# Designing a minibinder against cystatin A

Cystatin A is a small protein that inhibits papain-like cysteine proteases. The site considered here spans several strands and nearby loops, with a largely hydrophobic patch and two lysines.

Target sequence: MIPGGLTDAKPATPEIQEMVNKFKTQLEEETNENYEEFEAVEYKTQVVAGINYYVKVRVGEDRYIHMKIFKPLPGQNQDLVLSGYQIDKSKNDELIGFQ

Starting binder, 82 residues: SSRRIRALSRRITREEVARIRREDPGIDEDDLEIAVHERAFVRVMDIIRPELPSKAAERRFPELLARIRREVFRELEAELAQ

Folding the sequences together gives this model.
């Protein structure tokens, strides 16, 4: 096991859905698309200086986006950061680390 | 000193592991790791912040605490394997 590595995937929770929803409009603008579906289905975490969340989000039939969101530790600036994303993913594409 | 802060951080980290497991015995290990990381950081910073020369000096502690937490978790795993 590599320290600070990604966890196994877990089913998304309402809290994870709330997290990705904060970035939906930003994502739509950057990809020039309107996502009528935006459902978090699973996620992985990685403990670094704060916590990275890698979330698989369903945006259509066999259309998925992987999002990387950073949550700072308490007492710092607590704004979440959309660190990056990968579009055009499929249902069975595994969440893996990316920059 | 650096040694004192490290010893404090290790002690608080171990305390939070024990506390959280007592509060939620069925906690998922990944959730435990996150909770300990966040709660230990808050407690350590509450103690040492008055001793720091500036607010900027706080910026190095998130990574330091993450490293110490990983060390503690490895030690606790080894203790359970015995």
């Amino acid at each position: 096991m590599i320290p600070g590595g990604l966890t196994d995937a877990k089913p998304a929770t309402p809290e994870i859905q709330e997290m990705v929803n904060k970035f939906k409009t930003q994502l739509e603008e950057e990809t020039n698309e309107n996502y009528e579906e935006f459902e978090a289905v699973e996620y992985k975490t990685q403990v670094v200086a704060g916590i990275n969340y890698y979330v698989k989000v369903r945006v259509g039939e066999d259309r998925y986006i992987h999002m990387k969101i950073f949550k700072p530790l308490p007492g710092q600036n607590q704004d979440l950061v959309l660190s990056g994303y990968q579009i055009d993913k499929s249902k069975n594409d595994e969440l893996i680390g990316f920059q | 000193s650096s040694r004192r802060i490290r010893a404090l951080s290790r002690r608080i980290t171990r305390e939070e592991v024990a506390r959280i497991r007592r509060e939620d015995p069925g906690i998922d290990e990944d959730d435990l790791e996150i909770a300990v990381h966040e709660r230990a950081f808050v407690r350590v910073m509450d103690i040492i912040r008055p001793e720091l020369p500036s607010k900027a000096a706080e910026r190095r502690f998130p990574e330091l605490l993450a490293r110490i937490r990983r060390e503690v978790f490895r030690e606790l795993e080894a203790e359970l394997a015995q």

Everything said here about structures, binding and outcomes comes from computation, not experiment.

The binder initially lays helix 2 across target V47, I51, L73 and P74, with helix 3 alongside, while its acidic residues pair with target K10 and K71. Each trial mutates the reference, meaning the best binder so far, and mutations carry forward only when the variant becomes the new reference.

Trial 1. E38V/A66W/R70F changes three binder positions. E38 forms a salt bridge with target K71 and touches I51 and P74, A66 grazes target V48, and R70 rests on target P3. The variant underperforms badly in silico, with no reliable placement on the target. The lost charge pair or the added bulk could be responsible.

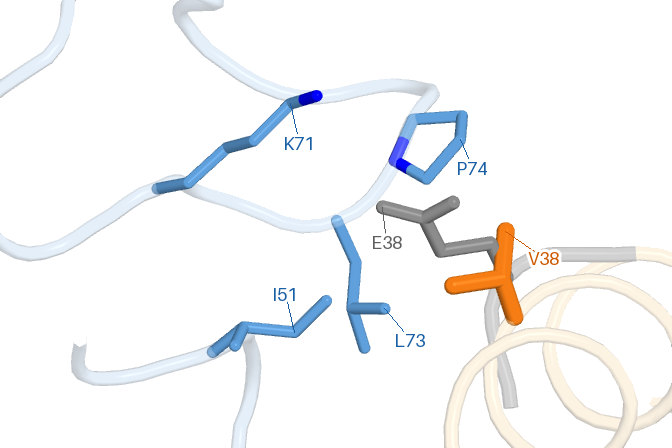
E38V beside target I51, K71, L73 and P74, with the old side chain gray, the new one orange and target residues blue. In every panel, a dashed line is a polar contact in that particular model; only those that persist from model to model count as bonds in the text.

Trial 2. E38F/R74V replaces the same glutamate, plus a helix 3 arginine with no stable target contact. The modelled interface deteriorates sharply, and no dependable pose emerges. Neither valine nor phenylalanine can pair with target K71, suggesting that the charge at binder position 38 matters.

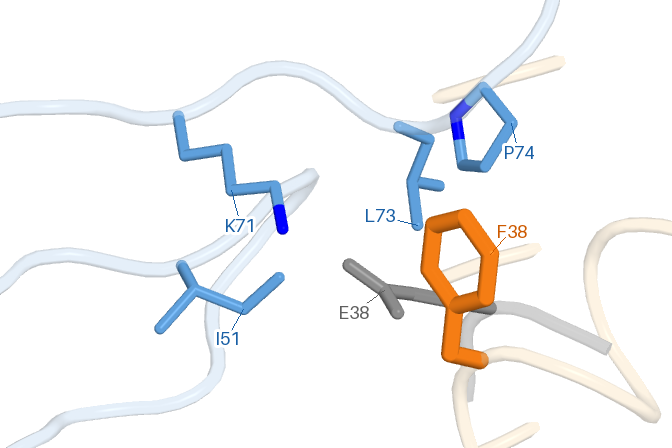
E38F overlaid on the reference pose, with target I51, K71, L73 and P74.

Trial 3. D30T/R70S alters an aspartate that touches target T7 and pairs with K10, along with the arginine on target P3. This design underperforms in silico. Both new residues keep the packing, but threonine gives up the salt bridge, a plausible cost that cannot be separated from the serine's effect.

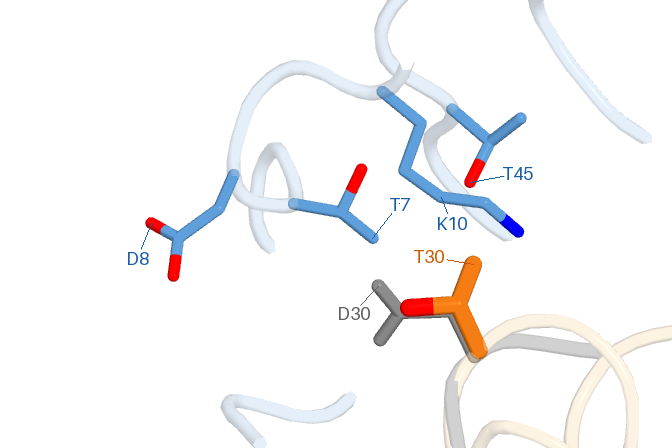
D30T with target T7, D8, K10 and T45.

Trial 4. D28Y/D31I/F41I replaces two aspartates paired with target K10 and the phenylalanine lying against target L73. The modelled interface deteriorates severely, leaving the binder's position uncertain. Taking two partners from the lysine while shrinking a hydrophobic side chain probably removes too much support.

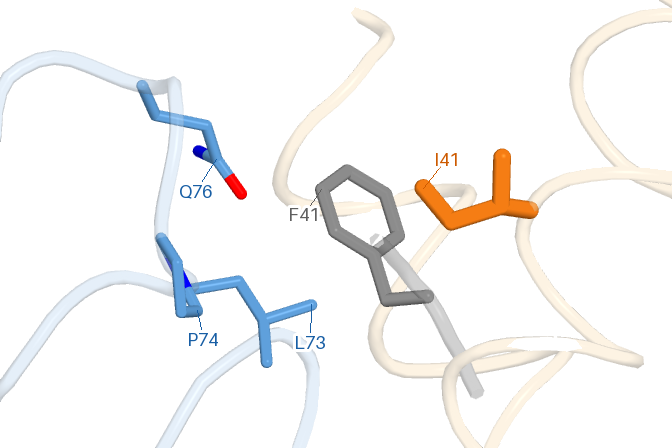
F41I overlaid on the reference pose, with target L73, P74 and Q76.

Trial 5. E38M/F41Y/R70I revisits the partners of target K71, L73 and P3, respectively. In silico, it underperforms the reference. M38 and Y41 both touch target L73 and P74, I70 meets target P3 and G4, and binder F73 reaches target M1. The extra packing apparently cannot make up for the missing salt bridge, though the tyrosine may also carry a cost.

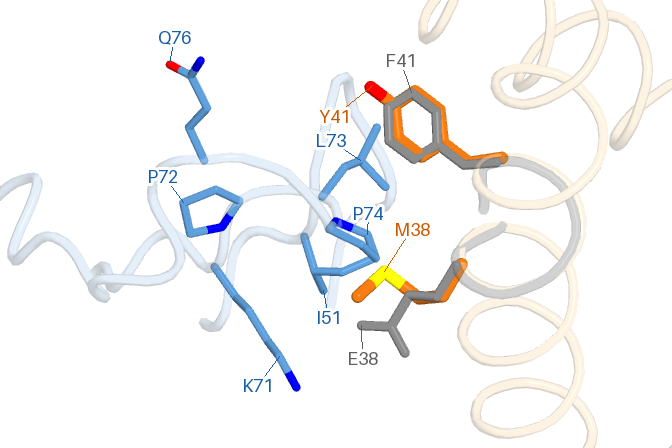
E38M/F41Y with target I51, K71, L73 and P74.

Trial 6. E33Q/E38R neutralizes a glutamate resting on target V47 and reverses the charge facing target K71. The modelled interface deteriorates. R38 hydrogen-bonds to the backbone of target P72 but puts positive charge near K71, where repulsion is likely. Q33 has no lasting contact, and binder H37 loses its hydrogen bonds to the backbone of target V48 and A49.

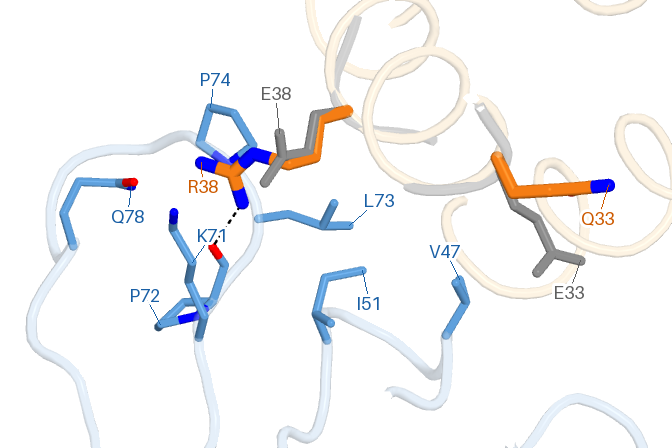
E33Q/E38R with target V47, K71, P72 and P74.

Trial 7. R70V exchanges the helix 3 arginine on target P3 for a small, branched hydrophobic residue. It outperforms the starting design by a wide margin in silico and becomes the reference. V70 still touches target P3, binder E29 now meets target M1, and binder E33 gains contact with target P3 and a hydrogen bond to the G4 backbone. Removing the long, charged side chain may let the target's N-terminus settle closer. Accompanying mutations could have masked any such benefit from earlier replacements here.

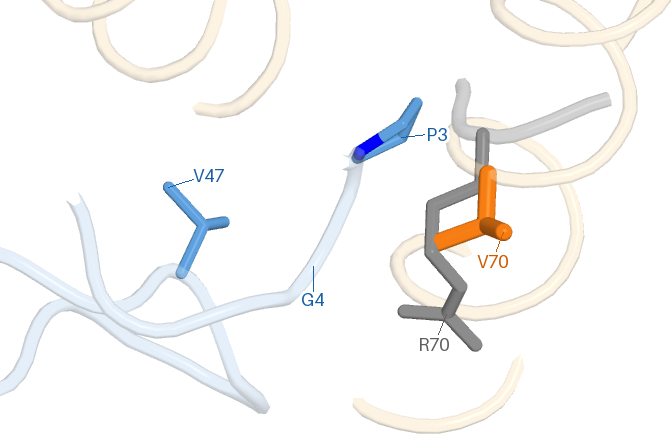
R70V with target P3, G4 and V47.

Trial 8. E33N/F41Y shortens the residue now contacting target P3, G4 and V47, and adds a hydroxyl to the ring on target L73 and P74. The pair underperforms in silico. N33 touches only target M1 and Y41 only target L73, while binder H37 loses its bond to target A49 and binder E38 leaves target I51. Either mutation might have loosened the fit.

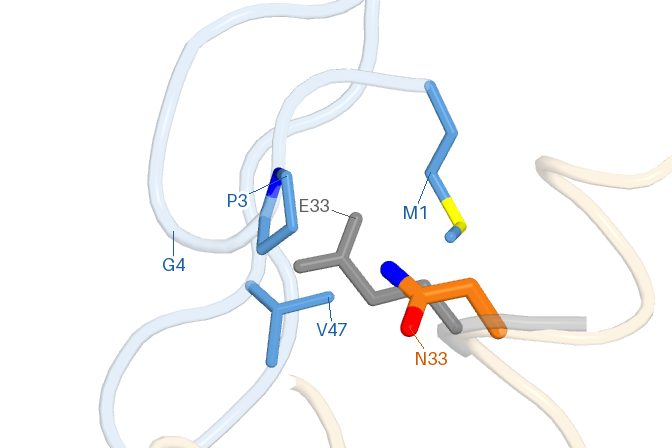
E33N with target M1, P3, G4 and V47.

Trial 9. D30E/H37Y lengthens the aspartate beside target T7 and K10, and replaces a histidine that sits against target V47 and L73 and bonds to the V48 and A49 backbone. A steep deterioration of the modelled interface follows. Y37 packs more broadly and bonds to target V48 and G50, but E30 loses the salt bridge and approaches the negatively charged target D8. Binder E29 and E33 also release the target's N-terminus. Repulsion, displacement by the larger ring, or both may be at work.

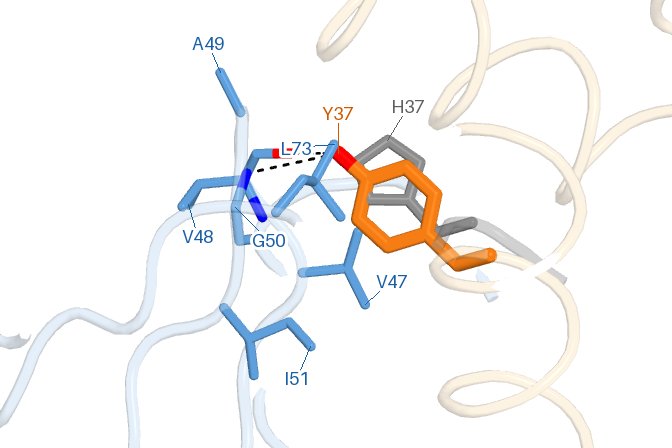
H37Y with target V47, V48, A49, G50, I51 and L73.

Trial 10. E33L/E63R/F73N changes the glutamate on target P3, G4 and V47, another that brushes target A49, and a phenylalanine on target M1 and P3. The modelled interface improves, making this the reference. L33 and R63 hold no stable contacts, N73 meets target V47, and the pose shifts. Binder H37 swaps its backbone bond from target A49 to G50, while binder A66 and V70 settle on target A49 and V48, respectively. This closer fit to the loop may outweigh binder E29 leaving target M1 and binder D30 losing its bridge to target K10, but no single mutation can be credited.

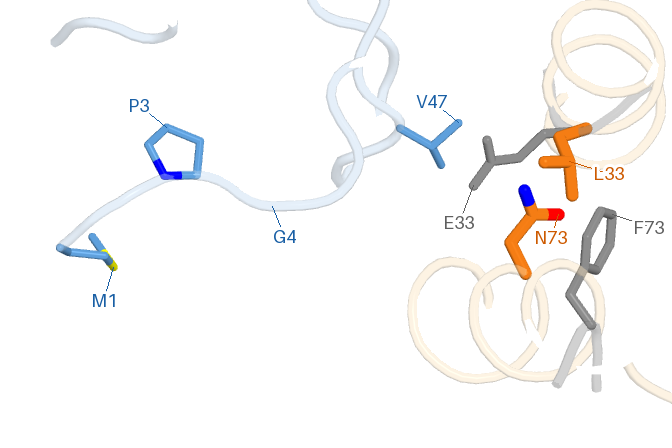
E33L/F73N with target M1, P3, G4 and V47.

Trial 11. F41L substitutes a smaller aliphatic side chain for the ring against target L73. On its own, it underperforms heavily in silico, yielding no trustworthy pose. Hydrophobicity alone seems insufficient here, and the ring's reach or flat shape probably matters.

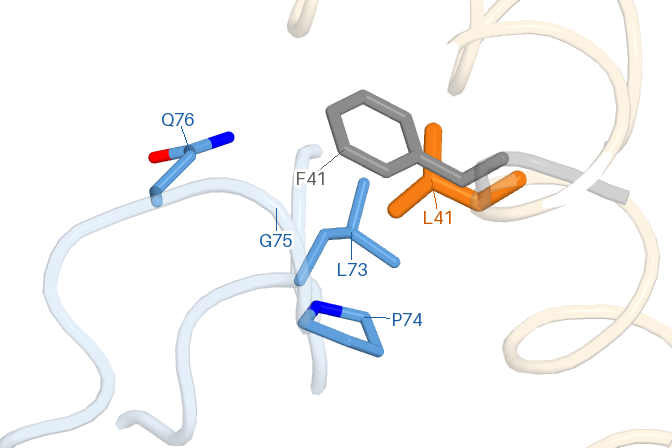
F41L overlaid on the reference pose, with target L73, P74, G75 and Q76.

Trial 12. P62A replaces a helix 3 proline that now touches target Q76. The modelled interface is essentially unchanged, so the reference stays. Alanine drops the contact, which suggests it contributes little.

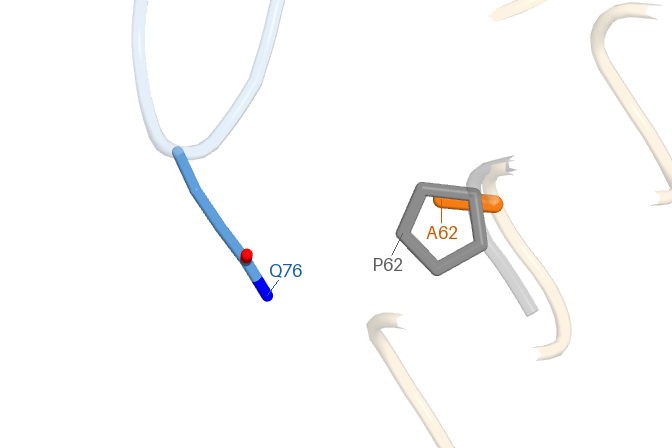
P62A with target Q76.

Trial 13. D30R/I34F/E38L alters helix 2, where D30 touches target T7, I34 nestles against target T45 and I51, and E38 pairs with target K71. In silico, the variant underperforms by a long way and cannot be placed reliably. Possible causes include positive charge near target K10, crowding by the new ring and the lost salt bridge.

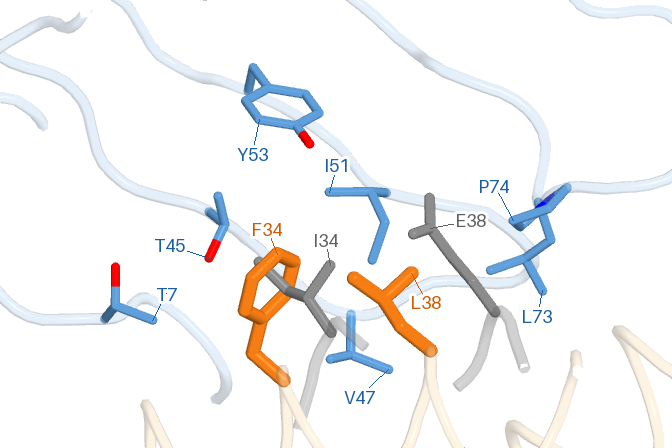
I34F/E38L with target T45, V47, I51, Y53, L73 and P74.

Trial 14. E29Q removes the charge from a helix 2 residue that no longer holds a target contact. It performs about level with the reference in silico and is not kept. Glutamine finds no partner either, consistent with a position outside the interface.

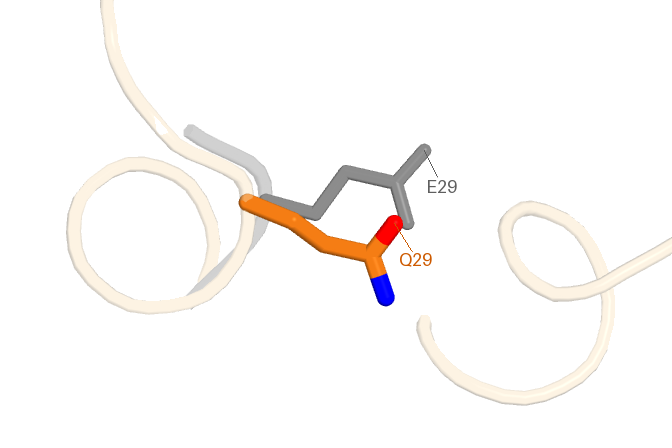
E29Q, with no target residue near enough to draw.

Trial 15. F41N/V70W puts a small polar residue in place of the ring on target L73, and a large ring in place of the valine on target V48. The modelled interface deteriorates drastically, with no convincing pose. Asparagine likely sacrifices hydrophobic packing, while tryptophan may crowd the target loop.

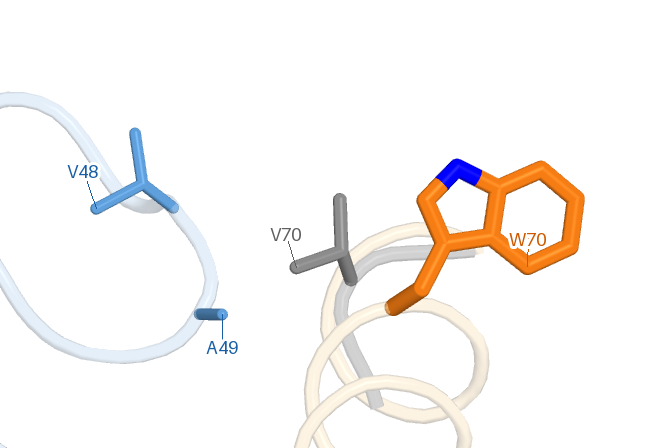
V70W overlaid on the reference pose, with target V48 and A49.

Trial 16. D30H/F41H/A66M changes the residues touching target T7, L73 and A49, respectively. The combination greatly underperforms in silico, and its placement is unresolved. Histidine may be too polar to stand in for binder F41, though the other mutations could share the blame.

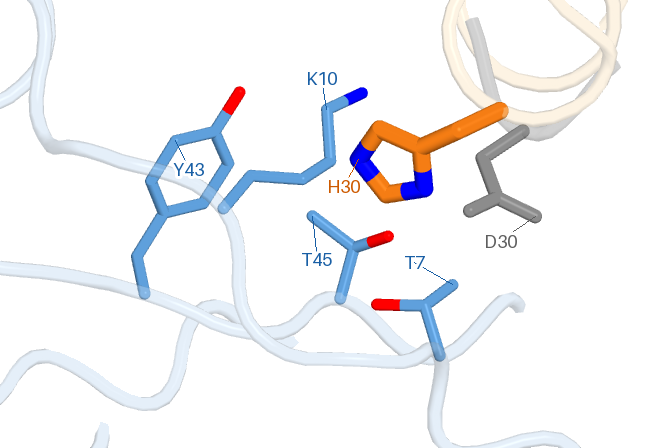
D30H overlaid on the reference pose, with target T7, K10, Y43 and T45.

Trial 17. D28S/F41Y replaces the loop aspartate paired with target K10 and the phenylalanine on target L73. Here the modelled interface deteriorates. Y41 contacts target L73 and P74, but S28 has no regular partner. The lost salt bridge is a likely cost, although tyrosine also features in two earlier setbacks.

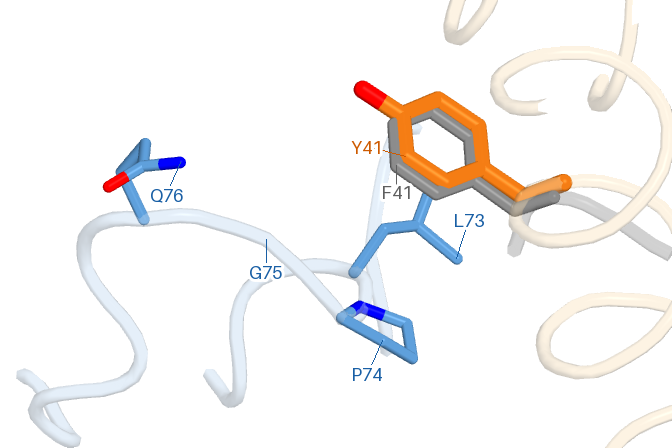
F41Y with target L73, P74, G75 and Q76.

Trial 18. T13K/R69S changes residues in helices 1 and 3, neither of which consistently touches the target in the reference. The variant outperforms it in silico and takes its place. Neither new residue makes a stable contact, so the contacts do not explain the gain.

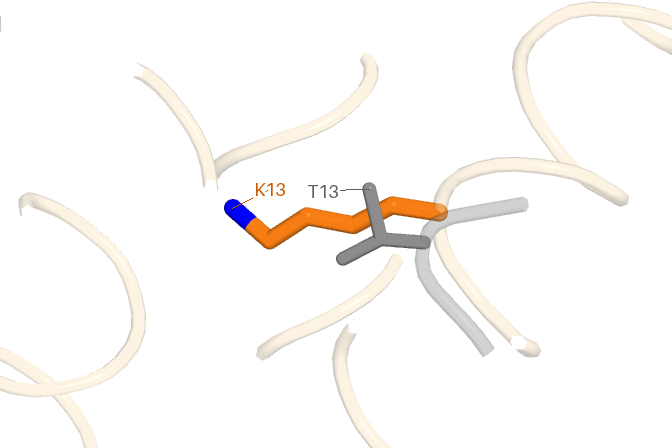
T13K, with no target residue near enough to draw.

The best design carries T13K/E33L/E63R/R69S/R70V/F73N. It far outperforms the start in silico, and its interface is confidently predicted.

Final sequence: SSRRIRALSRRIKREEVARIRREDPGIDEDDLLIAVHERAFVRVMDIIRPELPSKAAERRFPRLLARISVEVNRELEAELAQ

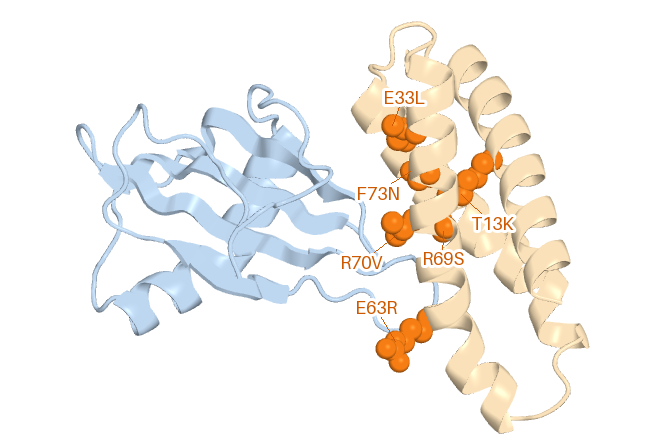
The final complex, with the target pale blue, the binder pale orange and side chains that differ from the start as orange spheres.

Against cystatin A, the predictions favor an interface carried by binder helix 2. Its hydrophobic residues are I34 on target T45 and I51, F41 on target L73, and V42 on target P74, with the most direct evidence supporting phenylalanine at 41. Binder H37 adds hydrogen bonds to the backbone of target V48 and G50. Acidic side chains are favored at binder positions 28 and 31, facing target K10, and at 38, facing target K71. On helix 3, compact A66 and V70 suit the target's V47–A49 stretch.

The predictions argue against trading those acids for hydrophobic packing, placing like charges together or enlarging side chains beside that stretch, though these lessons come from combined mutations. Binder positions 29 and 62 appear more forgiving.